# Shaping a minibinder for a bacterial transcriptional regulator

The starting design is a helical minibinder of 71 residues that rests its second and third helices against a bacterial transcriptional regulator.

Target: MSTRERSGCPISLSLELIGDRWTLLIIRDLVFAGKRHFREFLQSDEGISSRTLAERLQTLQGEGILTRSDDPTHGLKAIYRLTEAGIDLLPVLATLGAWGSKYRKADDELARVANDLAAGGEPALAPMKEKLRAEHLGRASPADRGEISKPPPPPRFARQIKS

Starting binder: DLEEFFRNRGRYSREEQLRRMAVYFEEFIRNHRVTDELLDLMEELMYAFINGDDEEAEKRFEELMEEIRRQ

Co-folded model of the target and the binder:
Amino acid sequence: MSTRERSGCPISLSLELIGDRWTLLIIRDLVFAGKRHFREFLQSDEGISSRTLAERLQTLQGEGILTRSDDPTHGLKAIYRLTEAGIDLLPVLATLGAWGSKYRKADDELARVANDLAAGGEPALAPMKEKLRAEHLGRASPADRGEISKPPPPPRFARQIKS
Amino acid sequence: DLEEFFRNRGRYSREEQLRRMAVYFEEFIRNHRVTDELLDLMEELMYAFINGDDEEAEKRFEELMEEIRRQ
Repeated sequence: MSTRERSGCPISLSLELIGDRWTLLIIRDLVFAGKRHFREFLQSDEGISSRTLAERLQTLQGEGILTRSDDPTHGLKAIYRLTEAGIDLLPVLATLGAWGSKYRKADDELARVANDLAAGGEPALAPMKEKLRAEHLGRASPADRGEISKPPPPPRFARQIKS
Repeated sequence: DLEEFFRNRGRYSREEQLRRMAVYFEEFIRNHRVTDELLDLMEELMYAFINGDDEEAEKRFEELMEEIRRQ
């Protein structure tokens, strides 16, 4: 990092953290696909390498966007969770998806889902944020604690956006 | 060969070690059905390489190879 004065522009400051190809896709997977483990992030359709994933997860931890903790109750070693700052990226993802559906060639079904989410505005996003807060900042769900078997992933909004 | 690479990794820069380790992992995952235990060990080994922690890398690599042999 240069010792030059950083830009004070909030967009520029944001891009220092989320301006690469992979970071918002990782957040998408945490927010919409319910992914919590390294191996789940590796399975993304975009094909992130294990090196890039590890480097991005480490950066996101150091910047306060994610936490990493051990969960030996499932035989799993590490669980990644969003912080409040990470959860606040949900509206950014919603708007980004709508923009992409309009100006990039997106699958028709995924474009419709992205547009519906963005059009729903705060009434649609607020309960999603509260669910994320409960899952990531508060008590872990029974599945995360190993009290029930991990369910198969449901069809996900994230998959519908990224294809 | 992953084991040969690991034993001789000092011949490469840290950047090249990391790049090569990631390629081996991706090829392994593509060609095998890997368990959660293997993926957890791969994750820890990748962090050891990123952090330049050779003692941790040796420990995790030994655990990884032992787990591979169990399958």

On the binder's second helix, Glu15, Leu18 and Ala22 gather around target Arg51, and Glu26 reaches the backbone of target Ser50. On the third, Asp36 and Leu39 meet target Arg39, while Glu43 and Glu44 pair with target Arg68. Met46, Tyr47, Ile50 and Asn51 follow the target helix bearing Ala54 and Gln58.

All structures and binding effects here are computed predictions, not experimental findings. Each candidate is made from, and compared with, the best design so far, called the template. Residues are the binder's unless marked as the target's.

## Glu15 to Arg, Asp40 to Phe, Glu44 to Trp

Glu15 forms a salt bridge with target Arg51, and Glu44 with target Arg68. Asp40 grazes target Leu76 and Lys77. Is this candidate likely to gain or lose affinity?

Prediction: Likely to lose a great deal. No reliable bound arrangement emerges. Stripping acids from beside positive target residues may explain it, though no substitution can be singled out.

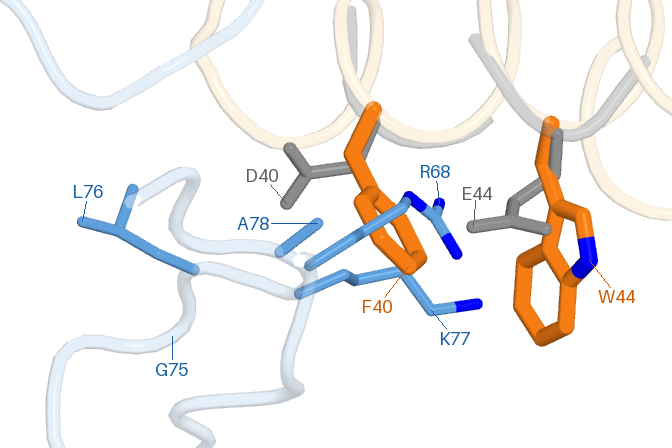
Glu44 to Trp and Asp40 to Phe, overlaid on the template's pose near target Arg68, Leu76 and Lys77, with old side chains gray, new ones orange and target residues blue. Throughout, dashed lines are the polar contacts of just the one model drawn; the text follows the consensus of the predictions, so the two can differ.

## Asp36 to Glu, Leu39 to Trp, Glu43 to Leu

Asp36 and Leu39 lie against target Arg39, the acid forming a salt bridge. Glu43 touches target Phe38, pairs with target Arg68 and hydrogen-bonds to target Tyr80. Suppose all three were replaced. Would the binder become poorer?

Prediction: Yes, much poorer, and its placement is uncertain. Leucine cannot make Glu43's polar bonds, which is one plausible cause.

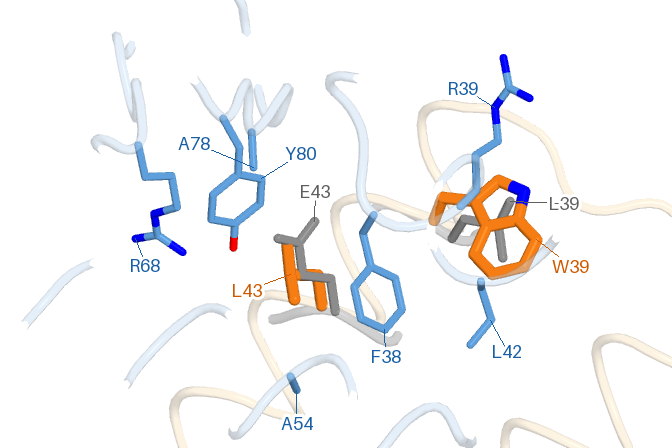
Glu43 to Leu and Leu39 to Trp, with target Phe38, Arg39, Arg68 and Tyr80.

## Glu15 to Leu, Asp40 to Asn, Glu43 to Asn

These acids sit by target Arg51, Lys77 and Arg68, respectively. Would the substitutions tighten or loosen the grip?

Prediction: Loosen it greatly, leaving no dependable complex. The combined loss of negative charge probably suits this basic surface badly.

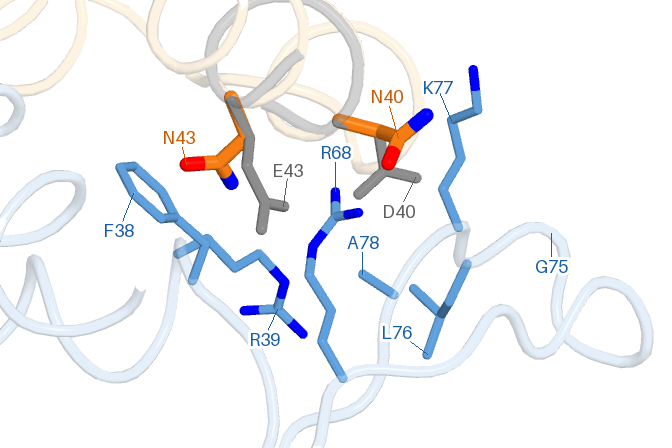
Glu43 to Asn and Asp40 to Asn, overlaid on the template's pose near target Phe38, Arg68 and Lys77.

## Leu39 to Tyr

Leu39 rests against target Arg39. Can you say whether tyrosine raises binding?

Prediction: It does, by a large margin, and this candidate becomes the template. Tyr39 keeps the contact with target Arg39 and also reaches target Leu42. Its longer, flat side chain probably covers more of this patch.

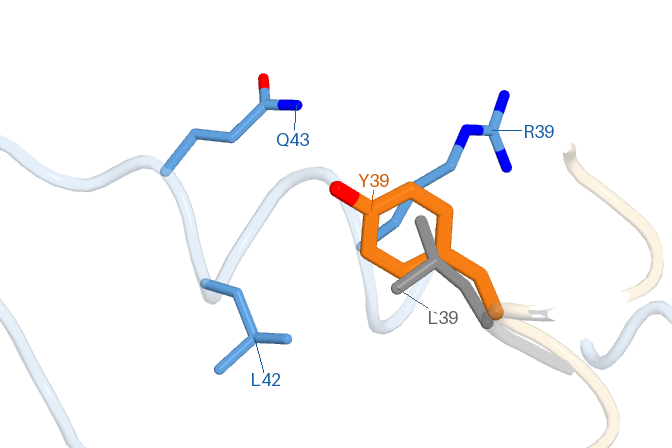
Leu39 to Tyr, with target Arg39 and Leu42.

## Glu26 to Arg, Glu43 to Asp

In the new template, Glu26 only skims target Ser49 and Ser50. Glu43 still engages target Phe38, Arg68 and Tyr80. Is affinity likely to rise or fall?

Prediction: Likely to fall steeply, with no trustworthy docking. Aspartate may be too short for Glu43's partners, or Arg26 may be unwelcome near a positive surface.

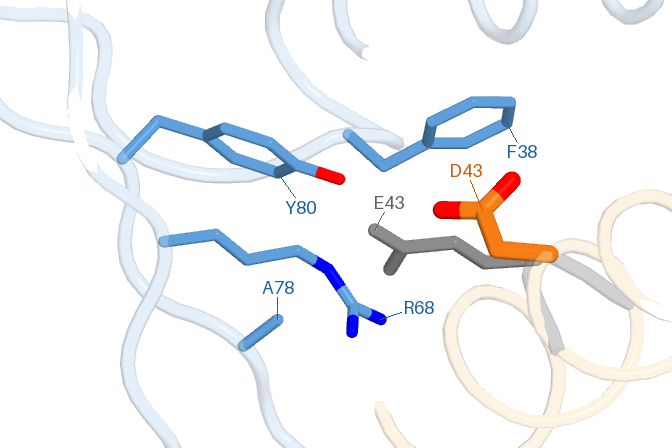
Glu43 to Asp, overlaid on the template's pose near target Phe38, Arg68 and Tyr80.

## Glu26 to Leu, Met46 to Tyr, Asn51 to Leu

Glu26 lies near the target serines, Met46 contacts target Ser50, Arg51 and Ala54, and Asn51 hydrogen-bonds to target Gln58. Suppose these substitutions were present. Would binding suffer?

Prediction: Yes, severely. The complex is too uncertain to inspect, but tyrosine could crowd the target helix, and neither leucine side chain can hydrogen-bond.

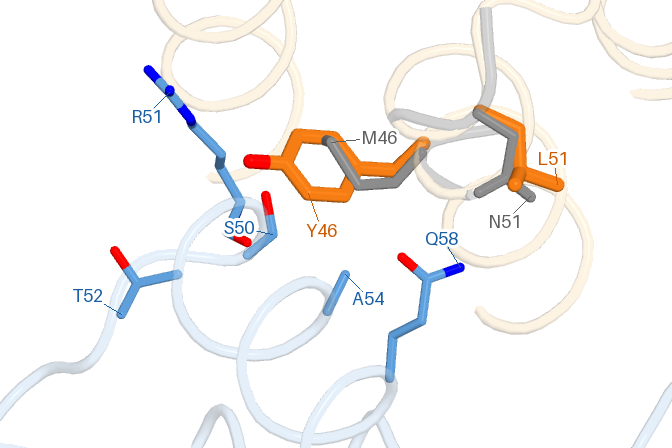
Met46 to Tyr and Asn51 to Leu, overlaid on the template's pose near target Ser50, Ala54 and Gln58.

## Glu26 to Asp, Met46 to Leu, Phe49 to Tyr

Glu26 brushes the target serines, Met46 lies on target Ser50, Arg51 and Ala54, and Phe49 has no lasting target contact. Would this set tighten or loosen the grip?

Prediction: Tighten it, and all three are carried forward. Asp26 settles against target Ser49 and hydrogen-bonds to the backbone and side chain of target Ser50. Leu46 touches target Ser50 and Ala54, while Tyr49 stays off the interface. The new bonds may help, but this candidate cannot apportion credit.

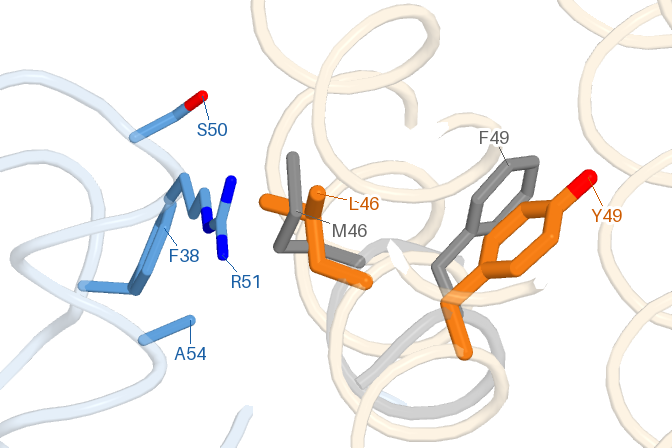
Met46 to Leu and Phe49 to Tyr, with target Ser50, Arg51 and Ala54.

## Leu18 to Lys

Leu18 leans on target Arg51. Does lysine raise binding?

Prediction: It doesn't; it lowers it sharply. The binder shifts, and Lys18 only grazes target Arg51 and Glu55. A positive charge probably makes a poor replacement for nonpolar cover beside an arginine.

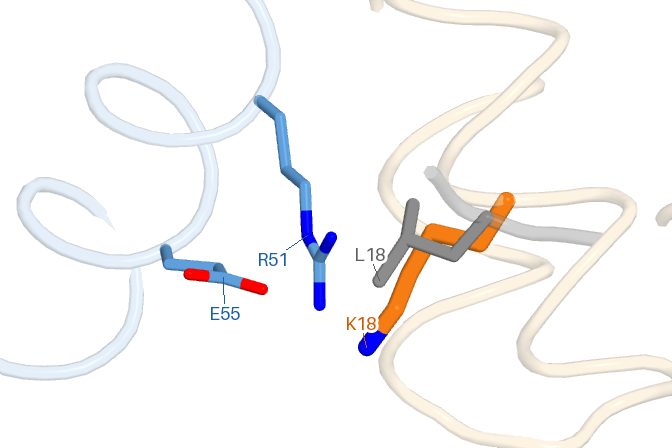
Leu18 to Lys, with target Arg51 and Glu55.

## Asp36 to Met, Leu46 to Pro

Asp36 pairs with target Arg39, and Leu46 sits on target Ser50 and Ala54. Is this candidate likely to gain or lose affinity?

Prediction: Likely to lose heavily, with no settled binding position. Methionine cannot form the salt bridge, and proline may distort the third helix.

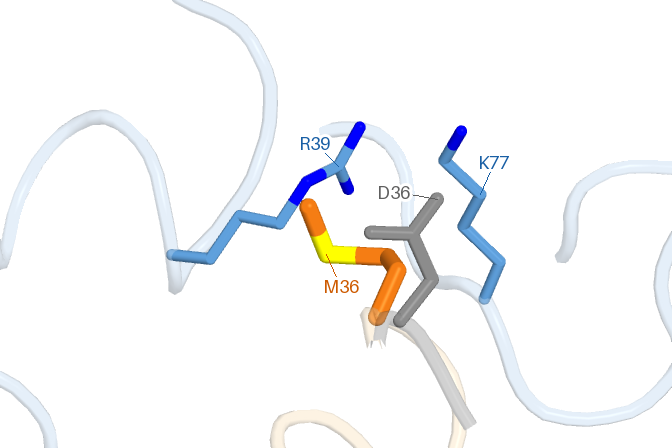
Asp36 to Met, overlaid on the template's pose near target Arg39 and Lys77.

## Arg19 to Leu

Arg19 makes only glancing contact with target Arg51. Suppose leucine stood here. Would the binder be poorer?

Prediction: No, about as good as before, and the template stays. Leu19 is equally peripheral, which may explain it. Added contacts of Asp26 with target Ser50 and Leu46 with target Phe38 bring no evident benefit.

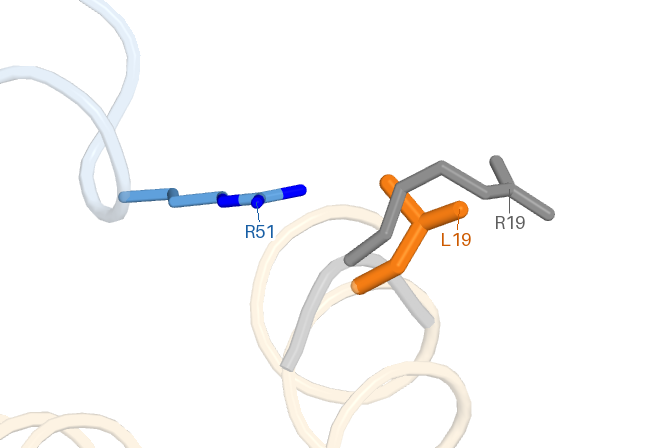
Arg19 to Leu, with target Arg51.

## Glu43 to Arg

Glu43 lies against target Phe38 and bonds to target Arg68 and Tyr80. Would arginine tighten or loosen the grip?

Prediction: Loosen it drastically. Arg43 still touches target Phe38, but loses the polar bonds and brings positive charge close to target Arg68. Attraction has apparently become repulsion.

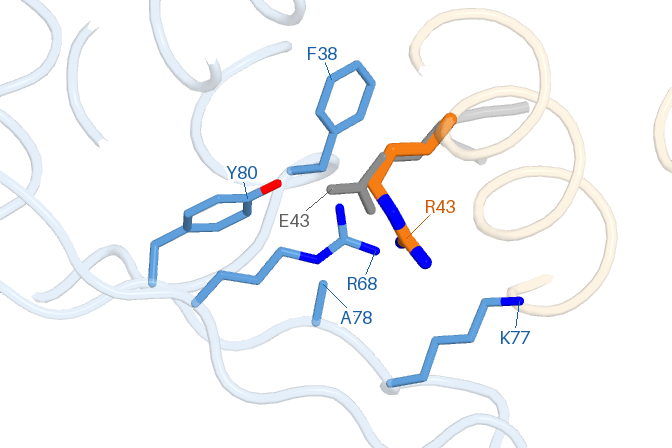
Glu43 to Arg, with target Phe38, Arg68 and Tyr80.

## Leu41 to Glu, Glu43 to Gln

Leu41 contacts target Leu76, and Glu43 joins target Phe38, Arg68 and Tyr80. Do these substitutions raise binding?

Prediction: They don't; they lower it greatly. Gln43 retains the contacts with target Phe38 and Tyr80 but lacks the salt bridge, and Glu41 has no persistent partner. Either loss could contribute.

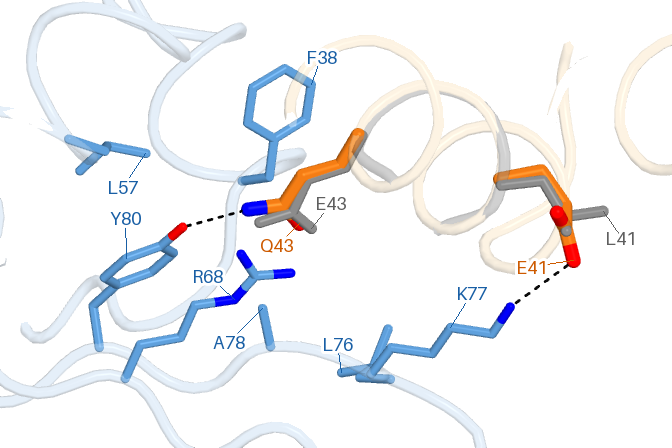
Glu43 to Gln and Leu41 to Glu, with target Phe38, Arg68, Leu76 and Tyr80.

## Asp26 to Phe, Asp36 to Asn, Asn51 to Phe

The original residues bond to target Ser50, Arg39 and Gln58, respectively. Is affinity likely to be gained or lost?

Prediction: Likely lost, and by a lot. The binder cannot be placed with confidence, perhaps because phenylalanines replace hydrogen-bonding groups while Asn36 gives up a charge.

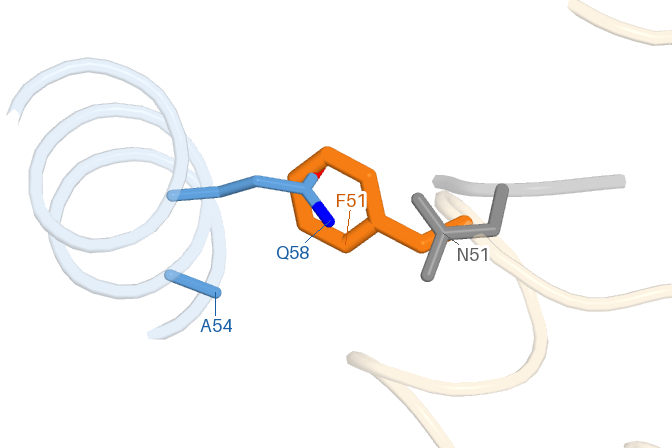
Asn51 to Phe, overlaid on the template's pose near target Ala54 and Gln58.

## Glu15 to Pro, Asp26 to Glu, Tyr39 to Glu

Glu15 pairs with target Arg51, Asp26 engages the target serines, and Tyr39 covers target Arg39 and Leu42. Suppose all three were changed. Would this be a poorer binder?

Prediction: Yes, far poorer. Yet Glu39 gains salt bridges with target Arg39 and Lys77, Glu26 keeps the bonds to target Ser50, and contacts appear elsewhere. These seem not to offset the lost cover on target Leu42, the lost pairing with target Arg51, or possible helix strain from Pro15.

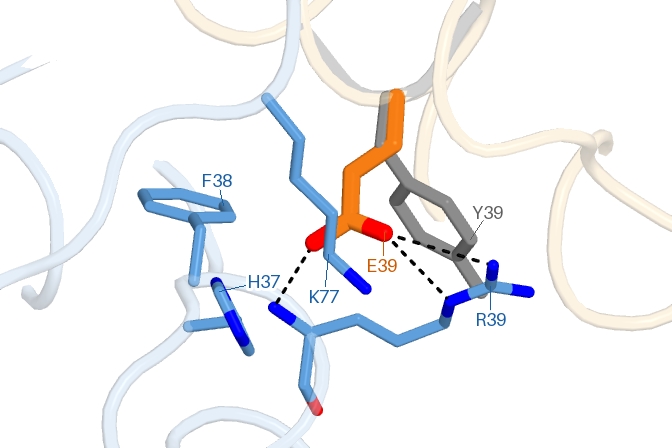
Tyr39 to Glu, with the old binder overlaid on the new pose near target Arg39 and Lys77.

## Asp26 to Tyr

Asp26 touches target Ser49 and hydrogen-bonds to target Ser50. Would tyrosine tighten or loosen the grip?

Prediction: Loosen it considerably. Tyr26 makes no stable target contact, although Leu46 now reaches target Phe38. The ring probably cannot reproduce the small acid's bonding geometry.

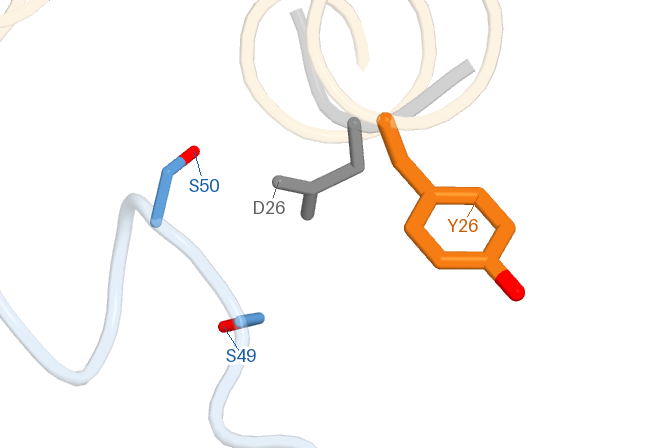
Asp26 to Tyr, with target Ser49 and Ser50.

## Ala22 to Asp, Asp40 to Trp, Tyr47 to Val

Ala22 touches target Arg51, and its backbone bonds to target Ser50. Asp40 lies on target Leu76 and Lys77. Tyr47 contacts target Ala54, Gln58 and Arg68 and bonds to target Tyr80. Does this set raise binding?

Prediction: It doesn't; binding drops far. Asp22 bonds to target Ser49, Ser50 and the Arg51 backbone, while Asp26 loses its hold on the serines. Trp40 adds target His74, and Val47 keeps only target Gln58. Displacing Asp26 may be costly, but the causes are entangled.

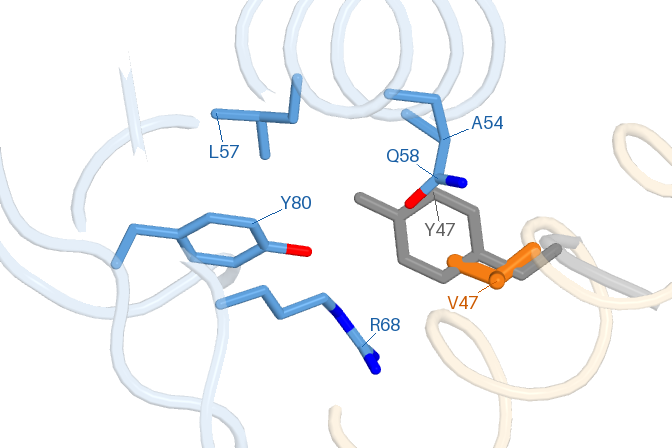
Tyr47 to Val, with target Ala54, Gln58, Arg68 and Tyr80.

## Asp26 to Glu

Asp26 meets target Ser49 and both the backbone and hydroxyl of target Ser50. Is glutamate likely to gain or lose affinity?

Prediction: Likely to lose much of it. Glu26 keeps the other contacts but misses the hydroxyl. It reached that group in an earlier combination, so the bond may not be the whole explanation. The shorter, less flexible aspartate probably fits better, suggesting it contributed to the gain when it arrived.

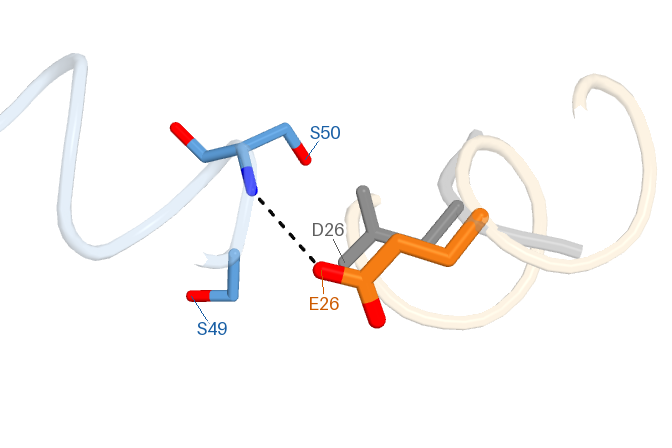
Asp26 to Glu, with target Ser49 and Ser50.

## Ala22 to Gly, Tyr47 to Ile

Ala22 adjoins target Ser50 and Arg51, while Tyr47 spans target Ala54, Gln58, Arg68 and Tyr80. Suppose both were replaced. Would the binder become poorer?

Prediction: No, better, and this candidate becomes the template. Gly22 only brushes target Ser50 and Arg51, and Ile47 touches just target Gln58. The contacts do not explain the gain, and neither substitution is tested alone.

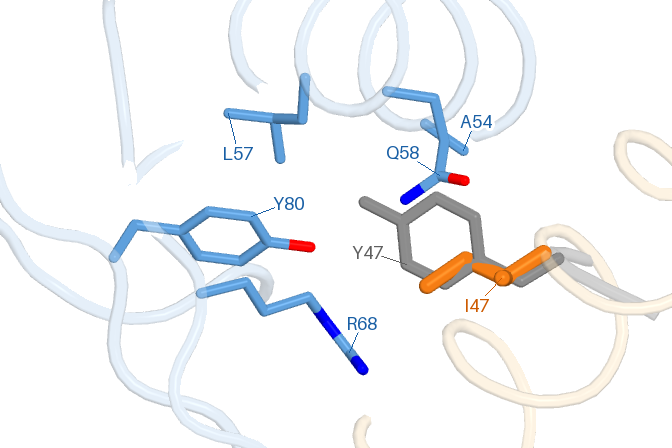
Tyr47 to Ile, with target Ala54, Gln58, Arg68 and Tyr80.

## Leu38 to Ala

Leu38 has no regular contact with the target. Would alanine tighten or loosen the grip?

Prediction: Neither, likely. Ala38 also stays clear of the target, which fits the flat result. The template keeps Leu38.

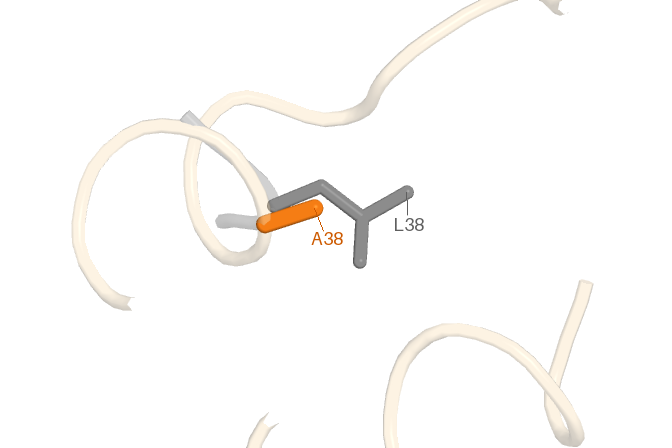
Leu38 to Ala, with no target residue close enough to draw.

## What this target wants from a binder

The best design carries Ala22 to Gly, Glu26 to Asp, Leu39 to Tyr, Met46 to Leu, Tyr47 to Ile and Phe49 to Tyr. Its interface is confidently modelled, and it is predicted to bind far better than the start.

Best binder: DLEEFFRNRGRYSREEQLRRMGVYFDEFIRNHRVTDELYDLMEELLIAYINGDDEEAEKRFEELMEEIRRQ

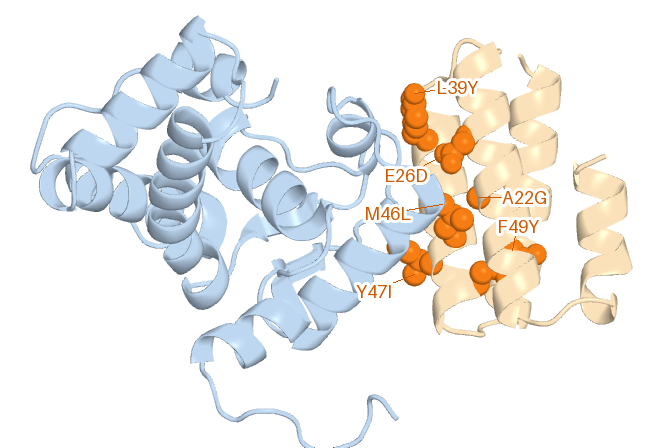
The whole final complex, with the target pale blue, the binder pale orange and side chains that differ from the start as orange spheres.

Single substitutions give the firmest guidance. The predictions favor a short acid, Asp26, at target Ser49 and Ser50, and Glu43 between target Phe38, Arg68 and Tyr80. They also favor aromatic Tyr39 across target Arg39 and Leu42, and nonpolar Leu18 against target Arg51.

Less directly supported are the acids Asp36, Asp40 and Glu44, facing target Arg39, Lys77 and Arg68. Aliphatic Leu46, Ile47 and Ile50 line the target helix from Ser50 to Gln58, where polar Asn51 adds a hydrogen bond. Gly22 and Tyr49 are favored only within their combinations, while positions 19 and 38 tolerate the changes tried.

The predictions argue against positive charge at positions 18 and 43, longer side chains at 26 and, more tentatively, prolines in the contacting helices or removing several acids at once. They favor a close fit of charge and shape over simply adding contacts.